# Tuning a minibinder against a thioredoxin domain

The target is a thioredoxin domain-containing protein from Pseudomonadota, and the sequence shown may be a single domain of it.

Target sequence: MAALLAGGLPLAGQAQFRLQRWPAGTPAPALPPTDIQGGEHHLAALRGRVVLVNFWATWCGPCKEEMPTLQTLAELEGERIAVLAVNSRERPATVRRYLAATQLKLPVLLDPRGEATRAWQIEAFPTTILIDTSGQPRQVVTGAVDWTGQDAARWIDALGGRRA

Starting minibinder sequence: MIEELKETLEKIVEEAKKEGKDEEYDFIKEMLDFFVRSVRTEEDADIFLEYLLDQIEDYFGSGSSIFIELYNKFR

The two are predicted to dock like this:
Amino acid sequence: MAALLAGGLPLAGQAQFRLQRWPAGTPAPALPPTDIQGGEHHLAALRGRVVLVNFWATWCGPCKEEMPTLQTLAELEGERIAVLAVNSRERPATVRRYLAATQLKLPVLLDPRGEATRAWQIEAFPTTILIDTSGQPRQVVTGAVDWTGQDAARWIDALGGRRA
Amino acid sequence: MIEELKETLEKIVEEAKKEGKDEEYDFIKEMLDFFVRSVRTEEDADIFLEYLLDQIEDYFGSGSSIFIELYNKFR
Repeated sequence: MAALLAGGLPLAGQAQFRLQRWPAGTPAPALPPTDIQGGEHHLAALRGRVVLVNFWATWCGPCKEEMPTLQTLAELEGERIAVLAVNSRERPATVRRYLAATQLKLPVLLDPRGEATRAWQIEAFPTTILIDTSGQPRQVVTGAVDWTGQDAARWIDALGGRRA
Repeated sequence: MIEELKETLEKIVEEAKKEGKDEEYDFIKEMLDFFVRSVRTEEDADIFLEYLLDQIEDYFGSGSSIFIELYNKFR
């Protein structure tokens, strides 16, 4: 049944994602400190906001399918959330070429040697880590998600956001 | 190219397993799993191949049998 865990079975139905808990009491590992455009993104400075840390690659089709919804979510939620897109194990030139072609506006952090990917225990793409307003990772979402949909809204609201 | 690359990676995995090349097996198995789960278009498959060849060259060298096989077949 669990295709990612069992090495082959597809996820059933209309859901294309898997939700798991982050290990209780385990702090967030480090992220690359600057994005591809030179902006700094320290988790300690993002306290008070729900943070989505998304791990992706330019060859990952489902990553690219969900990315516009992550960007829309970030635009709609404003200061309530932060979305950080961590590119896993690709050369900066490859990532810059992709960004130029797609008009993506999210902060993109570069992990060319996979240090953050390993530290955050990412085993599939896309994977998004949901971090609460205190800076504690709470949930791991594996697989593509419509981040403007009801599931995402429920997850974010549960982590400390105000409802409209 | 998607199906042909998948089949080629499957063959390389089987050969590495038969020959006891554990490091090659682990690496190519991981790449095959990423490919199957995440690559859906011919354009993305070409990008993945470039990525894969770069990784193989870095870890095993451009003289390795897996580099030569993939390069000759798809380049």

None of these binders has been made or assayed, so all structures and effects on binding are computed predictions.

## The binder's helices and loop near target W59, P62 and R89

Trial 1 makes the substitution Y59F in helix 3 of the binder, and it is predicted to be neutral. The tyrosine only grazes target R89, and the phenylalanine has similarly faint contact with target R89 and P112. The lost hydroxyl seems to contribute little at this edge of the interface. The starting design remains the reference, meaning the best design so far, from which each trial is made and against which it is judged.

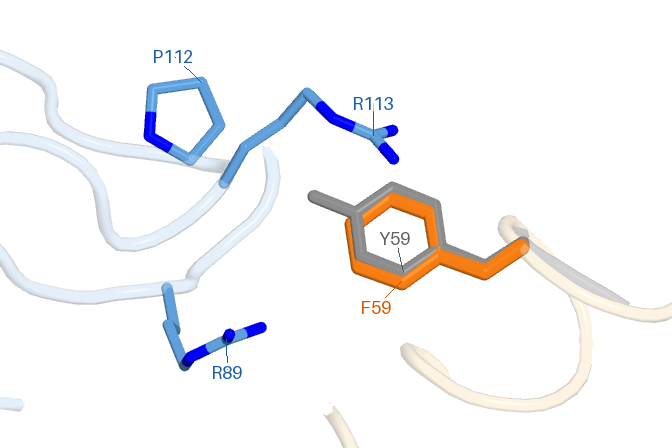
Binder Y59F near target R89, P112 and R113, with the old binder laid onto the new pose and the old side chain in gray, the new one in orange and target residues in blue. The close-ups each come from a single predicted structure, whose polar contacts are dashed; some don't hold up in repeat predictions, and the text doesn't count them.

In trial 2, R40M in the binder loop between helices 2 and 3 leaves predicted affinity about the same. The arginine rests against target P62, whereas the methionine finds no lasting partner. Since that contact can go at no apparent cost, it is probably worth little. The reference is unchanged.

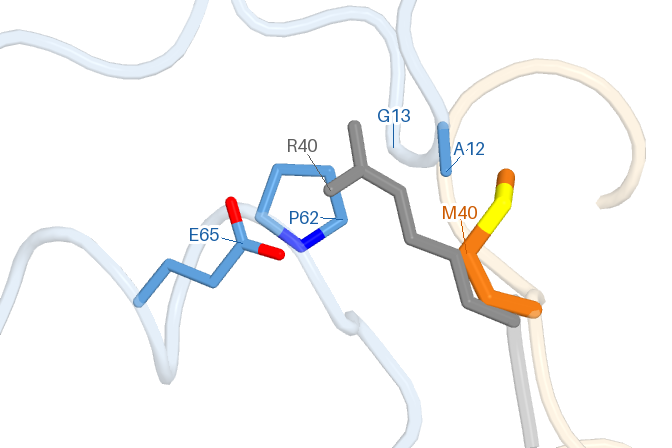
Binder R40M with target A12, G13, P62 and E65.

Trial 3, F48L in binder helix 3, is predicted to be deleterious. The phenylalanine lies against target W59, and with leucine in its place the binder can no longer be positioned reliably on the target. Leucine is also hydrophobic, but it is smaller and has no flat ring, so the size and shape of the side chain meeting the tryptophan may matter.

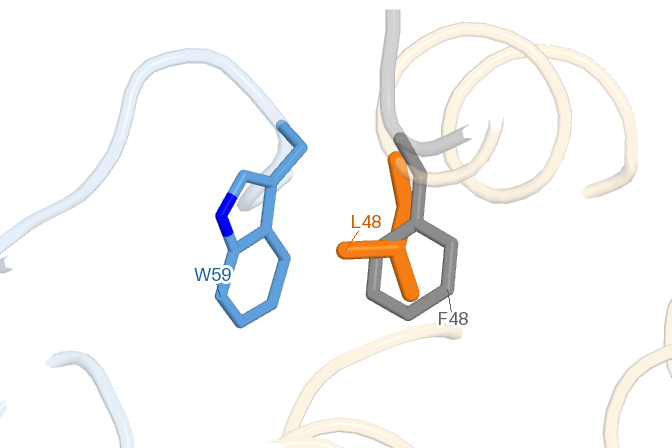
Binder F48L beside target W59.

Trial 4 combines E30D in helix 2 with F48K, and the variant is expected to be a weaker binder. In the reference, binder E30 only brushes target R89, while binder F48 meets target W59. The variant's binding mode is too uncertain to yield new contacts. Putting a charge in place of a nonpolar ring is a plausible cause, although the effects of the two substitutions cannot be separated. Neither is kept.

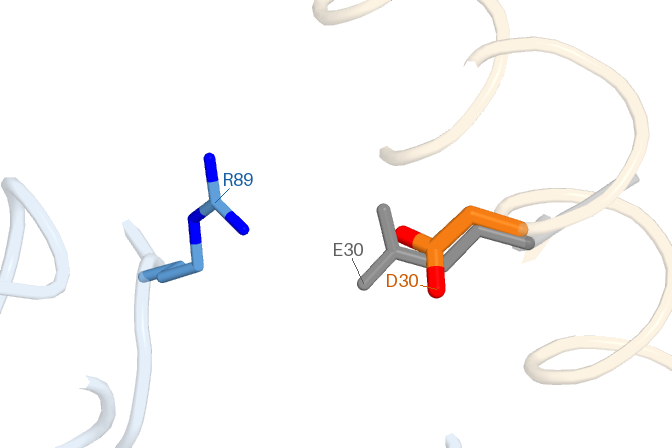
Binder E30D near target R89, with the variant laid onto the earlier design's pose.

With R40Y and D54N together in trial 5, predicted affinity rises. In the binder loop, the tyrosine covers target G61 as well as P62, where the arginine reached only the proline. Glycine and proline offer a compact, uncharged surface that can suit an aromatic ring. In binder helix 3, N54 keeps the aspartate's contact with target R91 and adds a hydrogen bond to it. This trial alone cannot say which change is responsible, and both pass into the new reference.

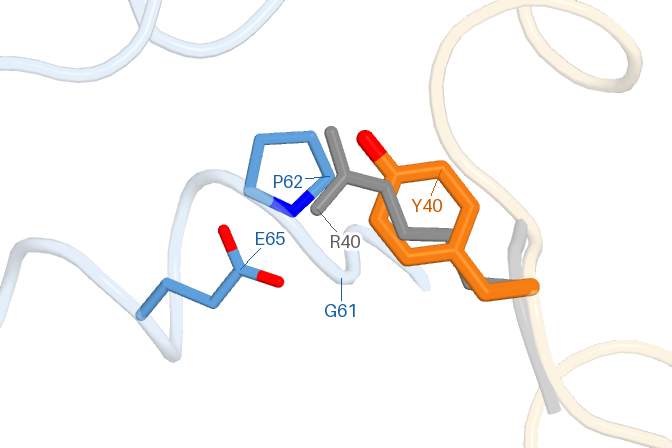
Binder R40Y with target G61, P62 and E65.

## The surface from target W59 to E65

Trial 6 pairs L5V in binder helix 1 with Y40R, and predicted affinity falls. Neither leucine nor valine at position 5 has a steady contact with the target. The restored arginine leaves target G61 and P62 and merely skims target Q16.

Elsewhere, binder S38 loses its contact with target C60 and its backbone hydrogen bond to target G61, and binder N54 loses its hydrogen bond to target R91. New contacts from binder R37, S38 and V39 to target E123, F125 and W59, respectively, do not appear to compensate. The tyrosine may help seat the neighboring backbone, though an effect of L5V on the binder's fold cannot be excluded.

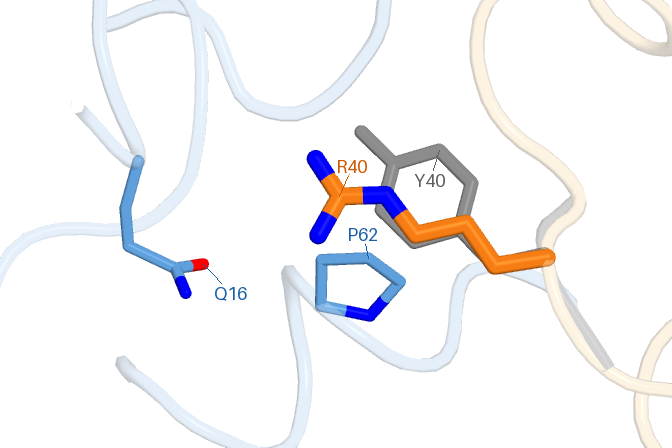
Binder Y40R with target Q16 and P62, with the old binder laid onto the new pose.

The binder substitution F48I, in trial 7, is predicted to be strongly deleterious. With the ring that met target W59 gone, the complex again has no dependable modelled arrangement. Isoleucine branches close to the backbone and tends to suit a helix less well than leucine, which might add to the cost. Leucine, lysine and isoleucine all lack an aromatic face, suggesting that this is what position 48 needs.

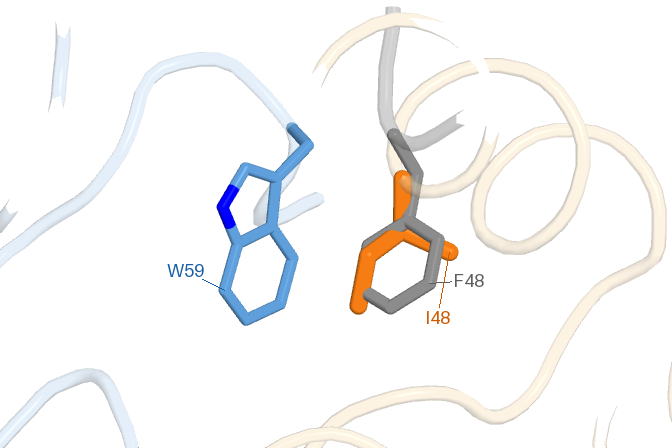
Binder F48I beside target W59.

Trial 8 introduces V39M in the loop and D44Y in helix 3, giving what is expected to be a weaker binder. Binder V39 has marginal contact with target W59, and the methionine has no stable contact. Binder D44 lies against target W59 and forms a salt bridge with target K64. The tyrosine instead reaches target G61 and P62 and hydrogen bonds to target E65.

The whole binder shifts, bringing its F34 against target T117 and I122 and its F35 against target W59. Meanwhile, binder S38 parts from target W59 and C60 and loses its backbone bond to G61. The new contacts seem to be worth less than those they displace, but neither substitution can be blamed alone.

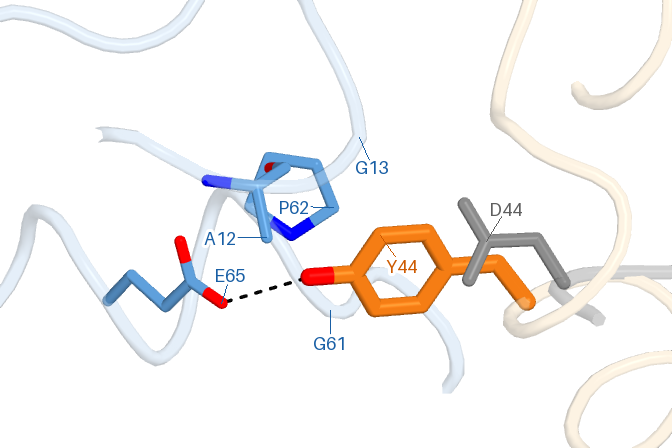
Binder D44Y with target A12, G13, G61, P62 and E65, with the old binder laid onto the new pose.

Trial 9 makes Y40L by itself, and predicted affinity falls. The leucine does not hold on to target G61 and P62, and binder S38 again loses target C60 and the backbone bond to G61. Binder E30 gains contact with target R89, and binder R37 forms a salt bridge with target E123, without making up the difference. This single substitution supports the idea that Y40 both covers its own patch and steadies the end of binder helix 2.

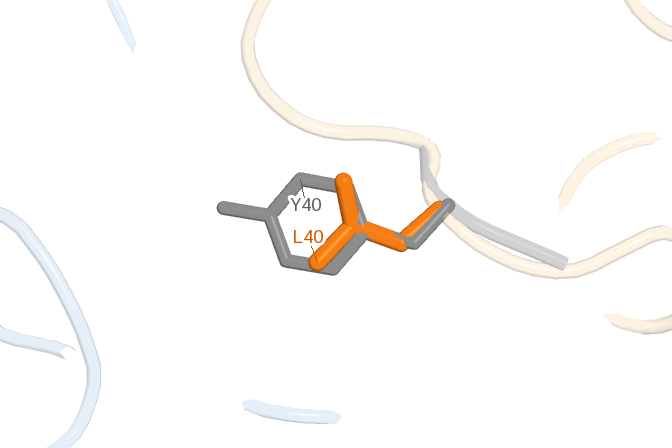
Binder Y40L, with the old binder laid onto the new pose and no target residue close enough to be drawn.

In trial 10, the combination of Y40W and D44V is predicted to be highly deleterious. It replaces both the binder tyrosine over target G61 and P62 and the binder aspartate beside target W59 and K64. No trustworthy placement emerges for the variant. The tryptophan may be too large, the missing salt bridge may be costly, or both. The design from trial 5 remains the reference.

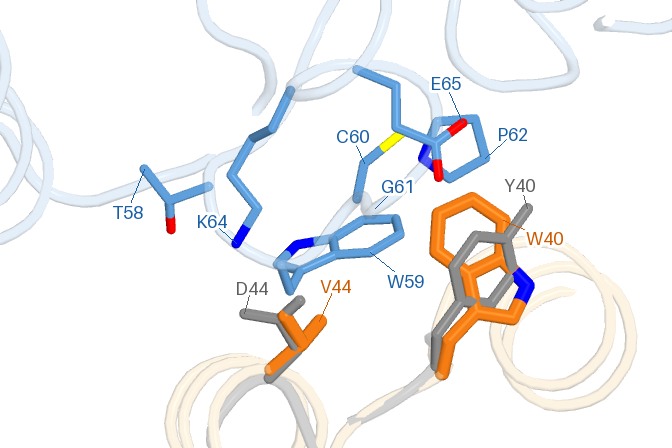
Binder Y40W and D44V with target T58 through P62, K64 and E65, with the variant laid onto the earlier design's pose.

## Target F125 and the end of binder helix 2

Trial 11, S38Y in the binder, is predicted to be beneficial. The serine touches target W59 and C60, and its backbone hydrogen bonds to the backbone of target G61. The tyrosine preserves all of this, extends to target P62, A124 and F125, and forms a hydrogen bond to the backbone of F125. Binder I47 also gains contact with target T58.

The larger side chain appears to fill space that serine leaves empty, bridging two stretches of the target that are far apart in sequence without disturbing the existing backbone bond. S38Y joins the reference.

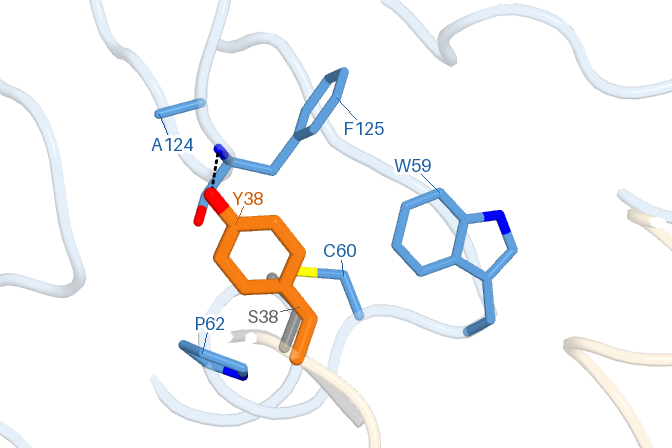
Binder S38Y with target W59, C60, P62, A124 and F125.

## Binder helix 3 along target K64 and R91 to Y98

Trial 12 reverses a binder charge with E57K, and predicted affinity falls sharply. The glutamate forms a salt bridge with target R91, while the lysine makes no persistent contact. This part of the target carries R89, R91 and R97, so the substitution probably both removes an attraction and brings a positive charge toward an already positive surface.

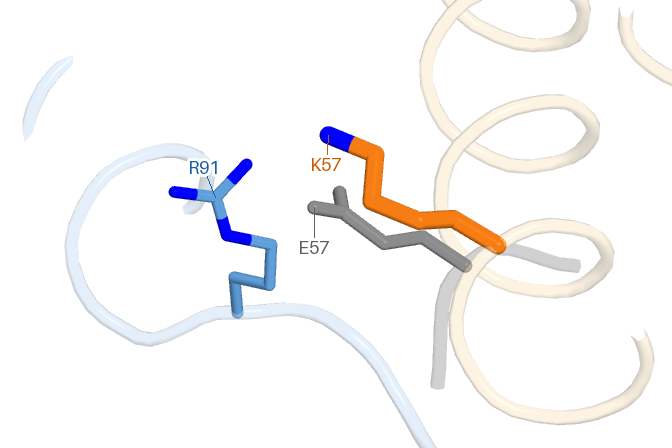
Binder E57K near target R91.

The D58A variant of trial 13 is expected to be a weaker binder. Binder D58 also forms a salt bridge with target R91, and the short, uncharged alanine offers nothing in its place. The contact between binder I47 and target T58 disappears too. Here no opposing charge is introduced, which suggests that the acidic side chain is useful in itself. Both E57 and D58 stay in the reference.

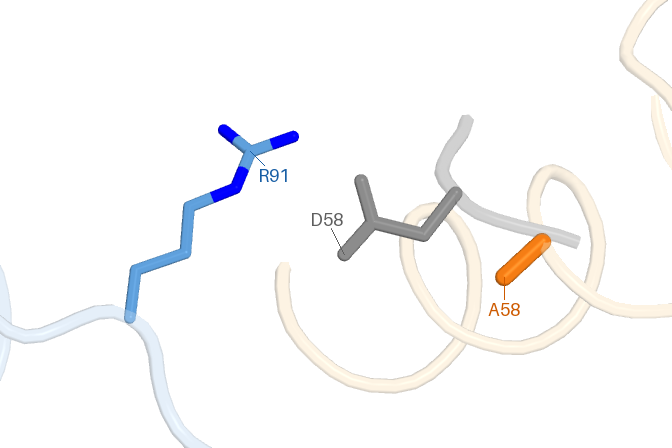
Binder D58A near target R91.

With I47F in trial 14, predicted affinity rises greatly. The binder's isoleucine sits against target T58 and W59, and the phenylalanine keeps both while reaching T94 and Y98 on a target helix. The longer, flatter side chain seems to span the gap between the target's loop and that helix.

Nearby contacts appear as well: binder Y40 meets target E65, binder E43 forms a salt bridge with target K64, and binder D44 settles against target W59. The gain may therefore reflect a closer fit across this region. The variant becomes the reference.

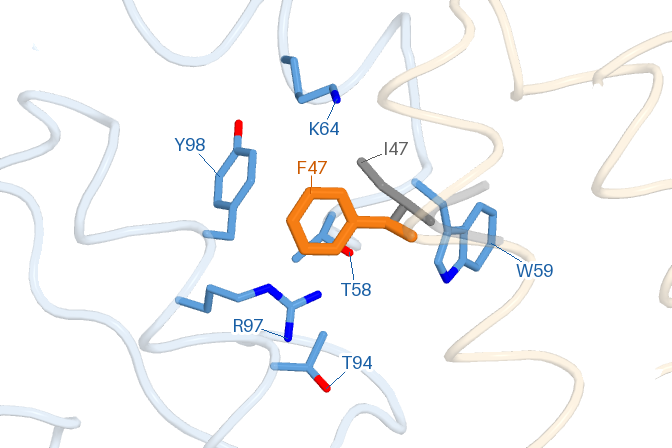
Binder I47F with target T58, W59, K64, T94, R97 and Y98.

Trial 15 makes F47R and E57W together, and the result is expected to be a much weaker binder. The arginine still touches target T58, W59 and Y98, but it loses T94 and puts its positive charge close to target K64. The tryptophan gives up the salt bridge with target R91 and finds no steady partner, and the bridge from binder E43 to target K64 is also lost. Both substitutions worsen the match of charges, so either could account for much of the decline.

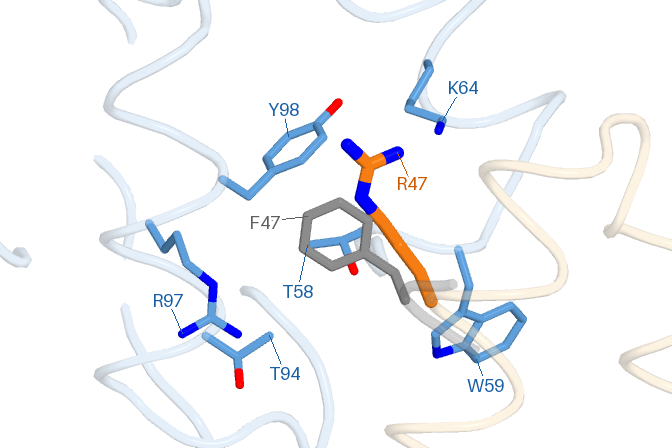
Binder F47R with target T58, W59, K64, T94, R97 and Y98.

Trial 16, D44W in the binder, is predicted to be severely deleterious. The aspartate fits beside target W59 and pairs with target K64, whereas the tryptophan variant cannot be placed with any certainty. Unlike the earlier tyrosine and valine substitutions at this position, this one comes alone. All three are consistent with a site that prefers a small, negatively charged side chain, although size and charge are not tested separately.

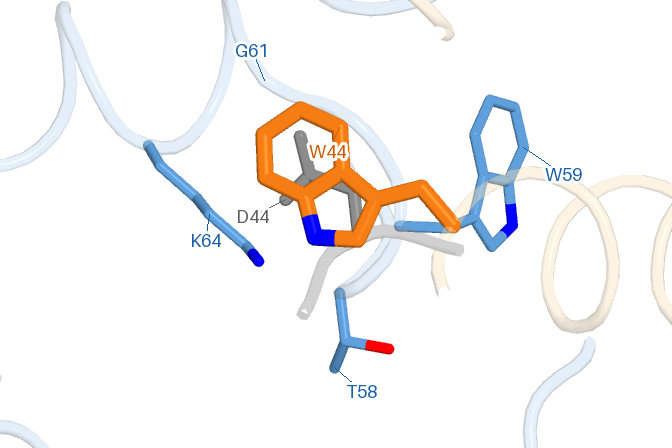
Binder D44W with target T58, W59, G61 and K64.

In trial 17, E50Q lowers predicted affinity. The binder's glutamate rests against target T94, hydrogen bonds to it and forms a salt bridge with target R97. Glutamine is almost the same size but uncharged, and it makes only glancing contact with either. The salt bridge from binder E43 to target K64 and the hydrogen bond from binder N54 to target R91 also go. The charge at position 50 may help hold helix 3 in place along the target.

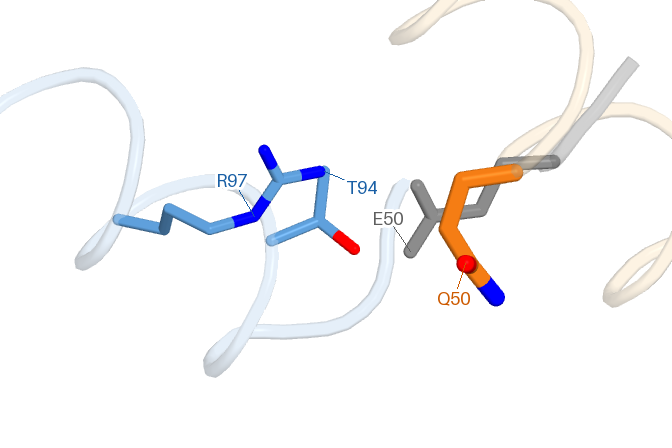
Binder E50Q with target T94 and R97.

Trial 18 restores a starting residue with N54D, which is predicted to be neutral. Both binder side chains lie against target R91, the asparagine making a hydrogen bond and the aspartate a salt bridge. The two interactions seem interchangeable here. This points to R40Y as the likelier source of the gain in trial 5, with the caveat that the binder has changed since then. The reference keeps N54.

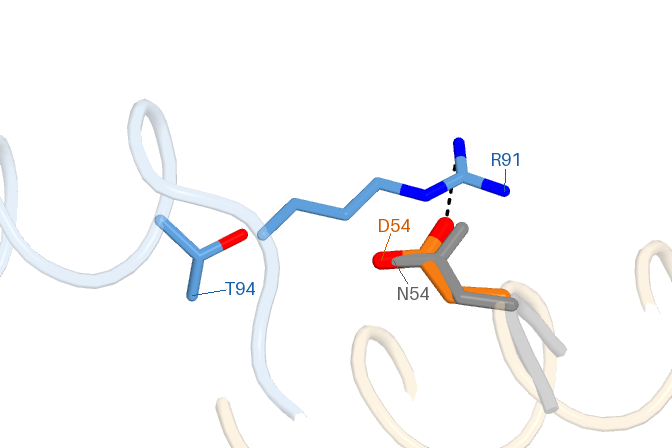
Binder N54D with target R91 and T94.

## Between target C60 and F125

Trial 19 removes a hydroxyl from the binder with Y38F, and predicted affinity falls. The phenylalanine contacts target W59, A124 and F125 and retains the backbone bond to target G61. It lacks the tyrosine's hydrogen bond to the backbone of target F125 and its contacts with target C60 and P62. Binder E43 also loses its salt bridge with target K64. The hydroxyl probably matters both for the bond it makes and for the way it orients the ring, and Y38 is retained.

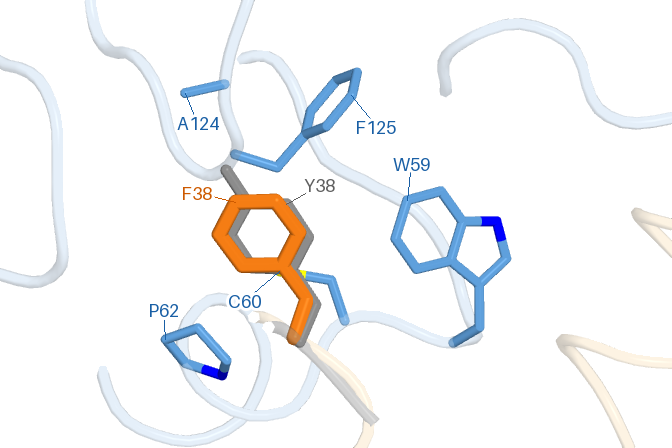
Binder Y38F with target W59, C60, P62, A124 and F125.

## The interface as a whole

The best design overall is the reference from trial 14, which carries S38Y, R40Y, I47F and D54N. It is expected to be a much stronger binder than the starting design, and its interface is modelled with confidence.

Final minibinder sequence: MIEELKETLEKIVEEAKKEGKDEEYDFIKEMLDFFVRYVYTEEDADFFLEYLLNQIEDYFGSGSSIFIELYNKFR

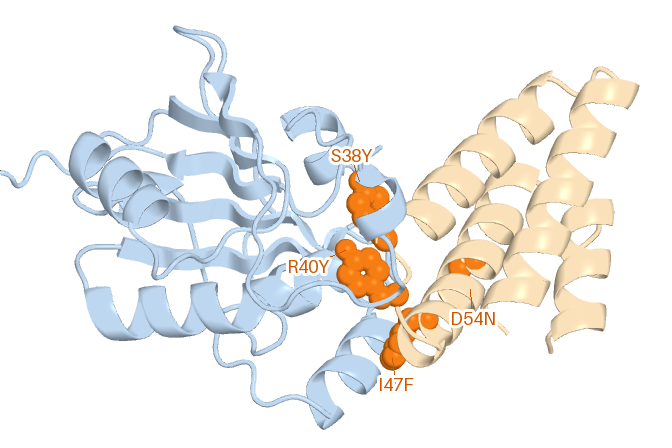
The whole final complex, with the target in pale blue, the binder in pale orange and the side chains that differ from the start as orange spheres.

The predictions favor a binder that surrounds target W59 with aromatic side chains, here F34, Y38, F47, F48 and Y51. Binder F34 and Y51 are never substituted, so their role rests on modelled contacts alone. Among the residues tried, phenylalanine does best at binder position 48 and at position 47, where it also reaches target T94 and Y98. Tyrosine is favored at binder position 38, where it bonds to the backbone of target F125, and at position 40, where it covers target G61 and P62.

Around this aromatic center, the predictions favor negative charge along binder helix 3. Binder E43 and D44 pair with target K64, binder E50 with target R97, and binder E57 and D58 with target R91. Binder position 54 accepts asparagine or aspartate, and the peripheral binder position 59 accepts tyrosine or phenylalanine.

The changes to avoid in the binder, according to these predictions, are removing the rings at positions 40, 47 and 48, dropping the hydroxyl at 38, putting a bulky or nonpolar residue at 44, and neutralizing or reversing the charges at 50, 57 and 58. The backbone hydrogen bond from binder position 38 to target G61 also looks worth preserving, since predicted affinity falls in each variant seen to lose it, even when new contacts form elsewhere.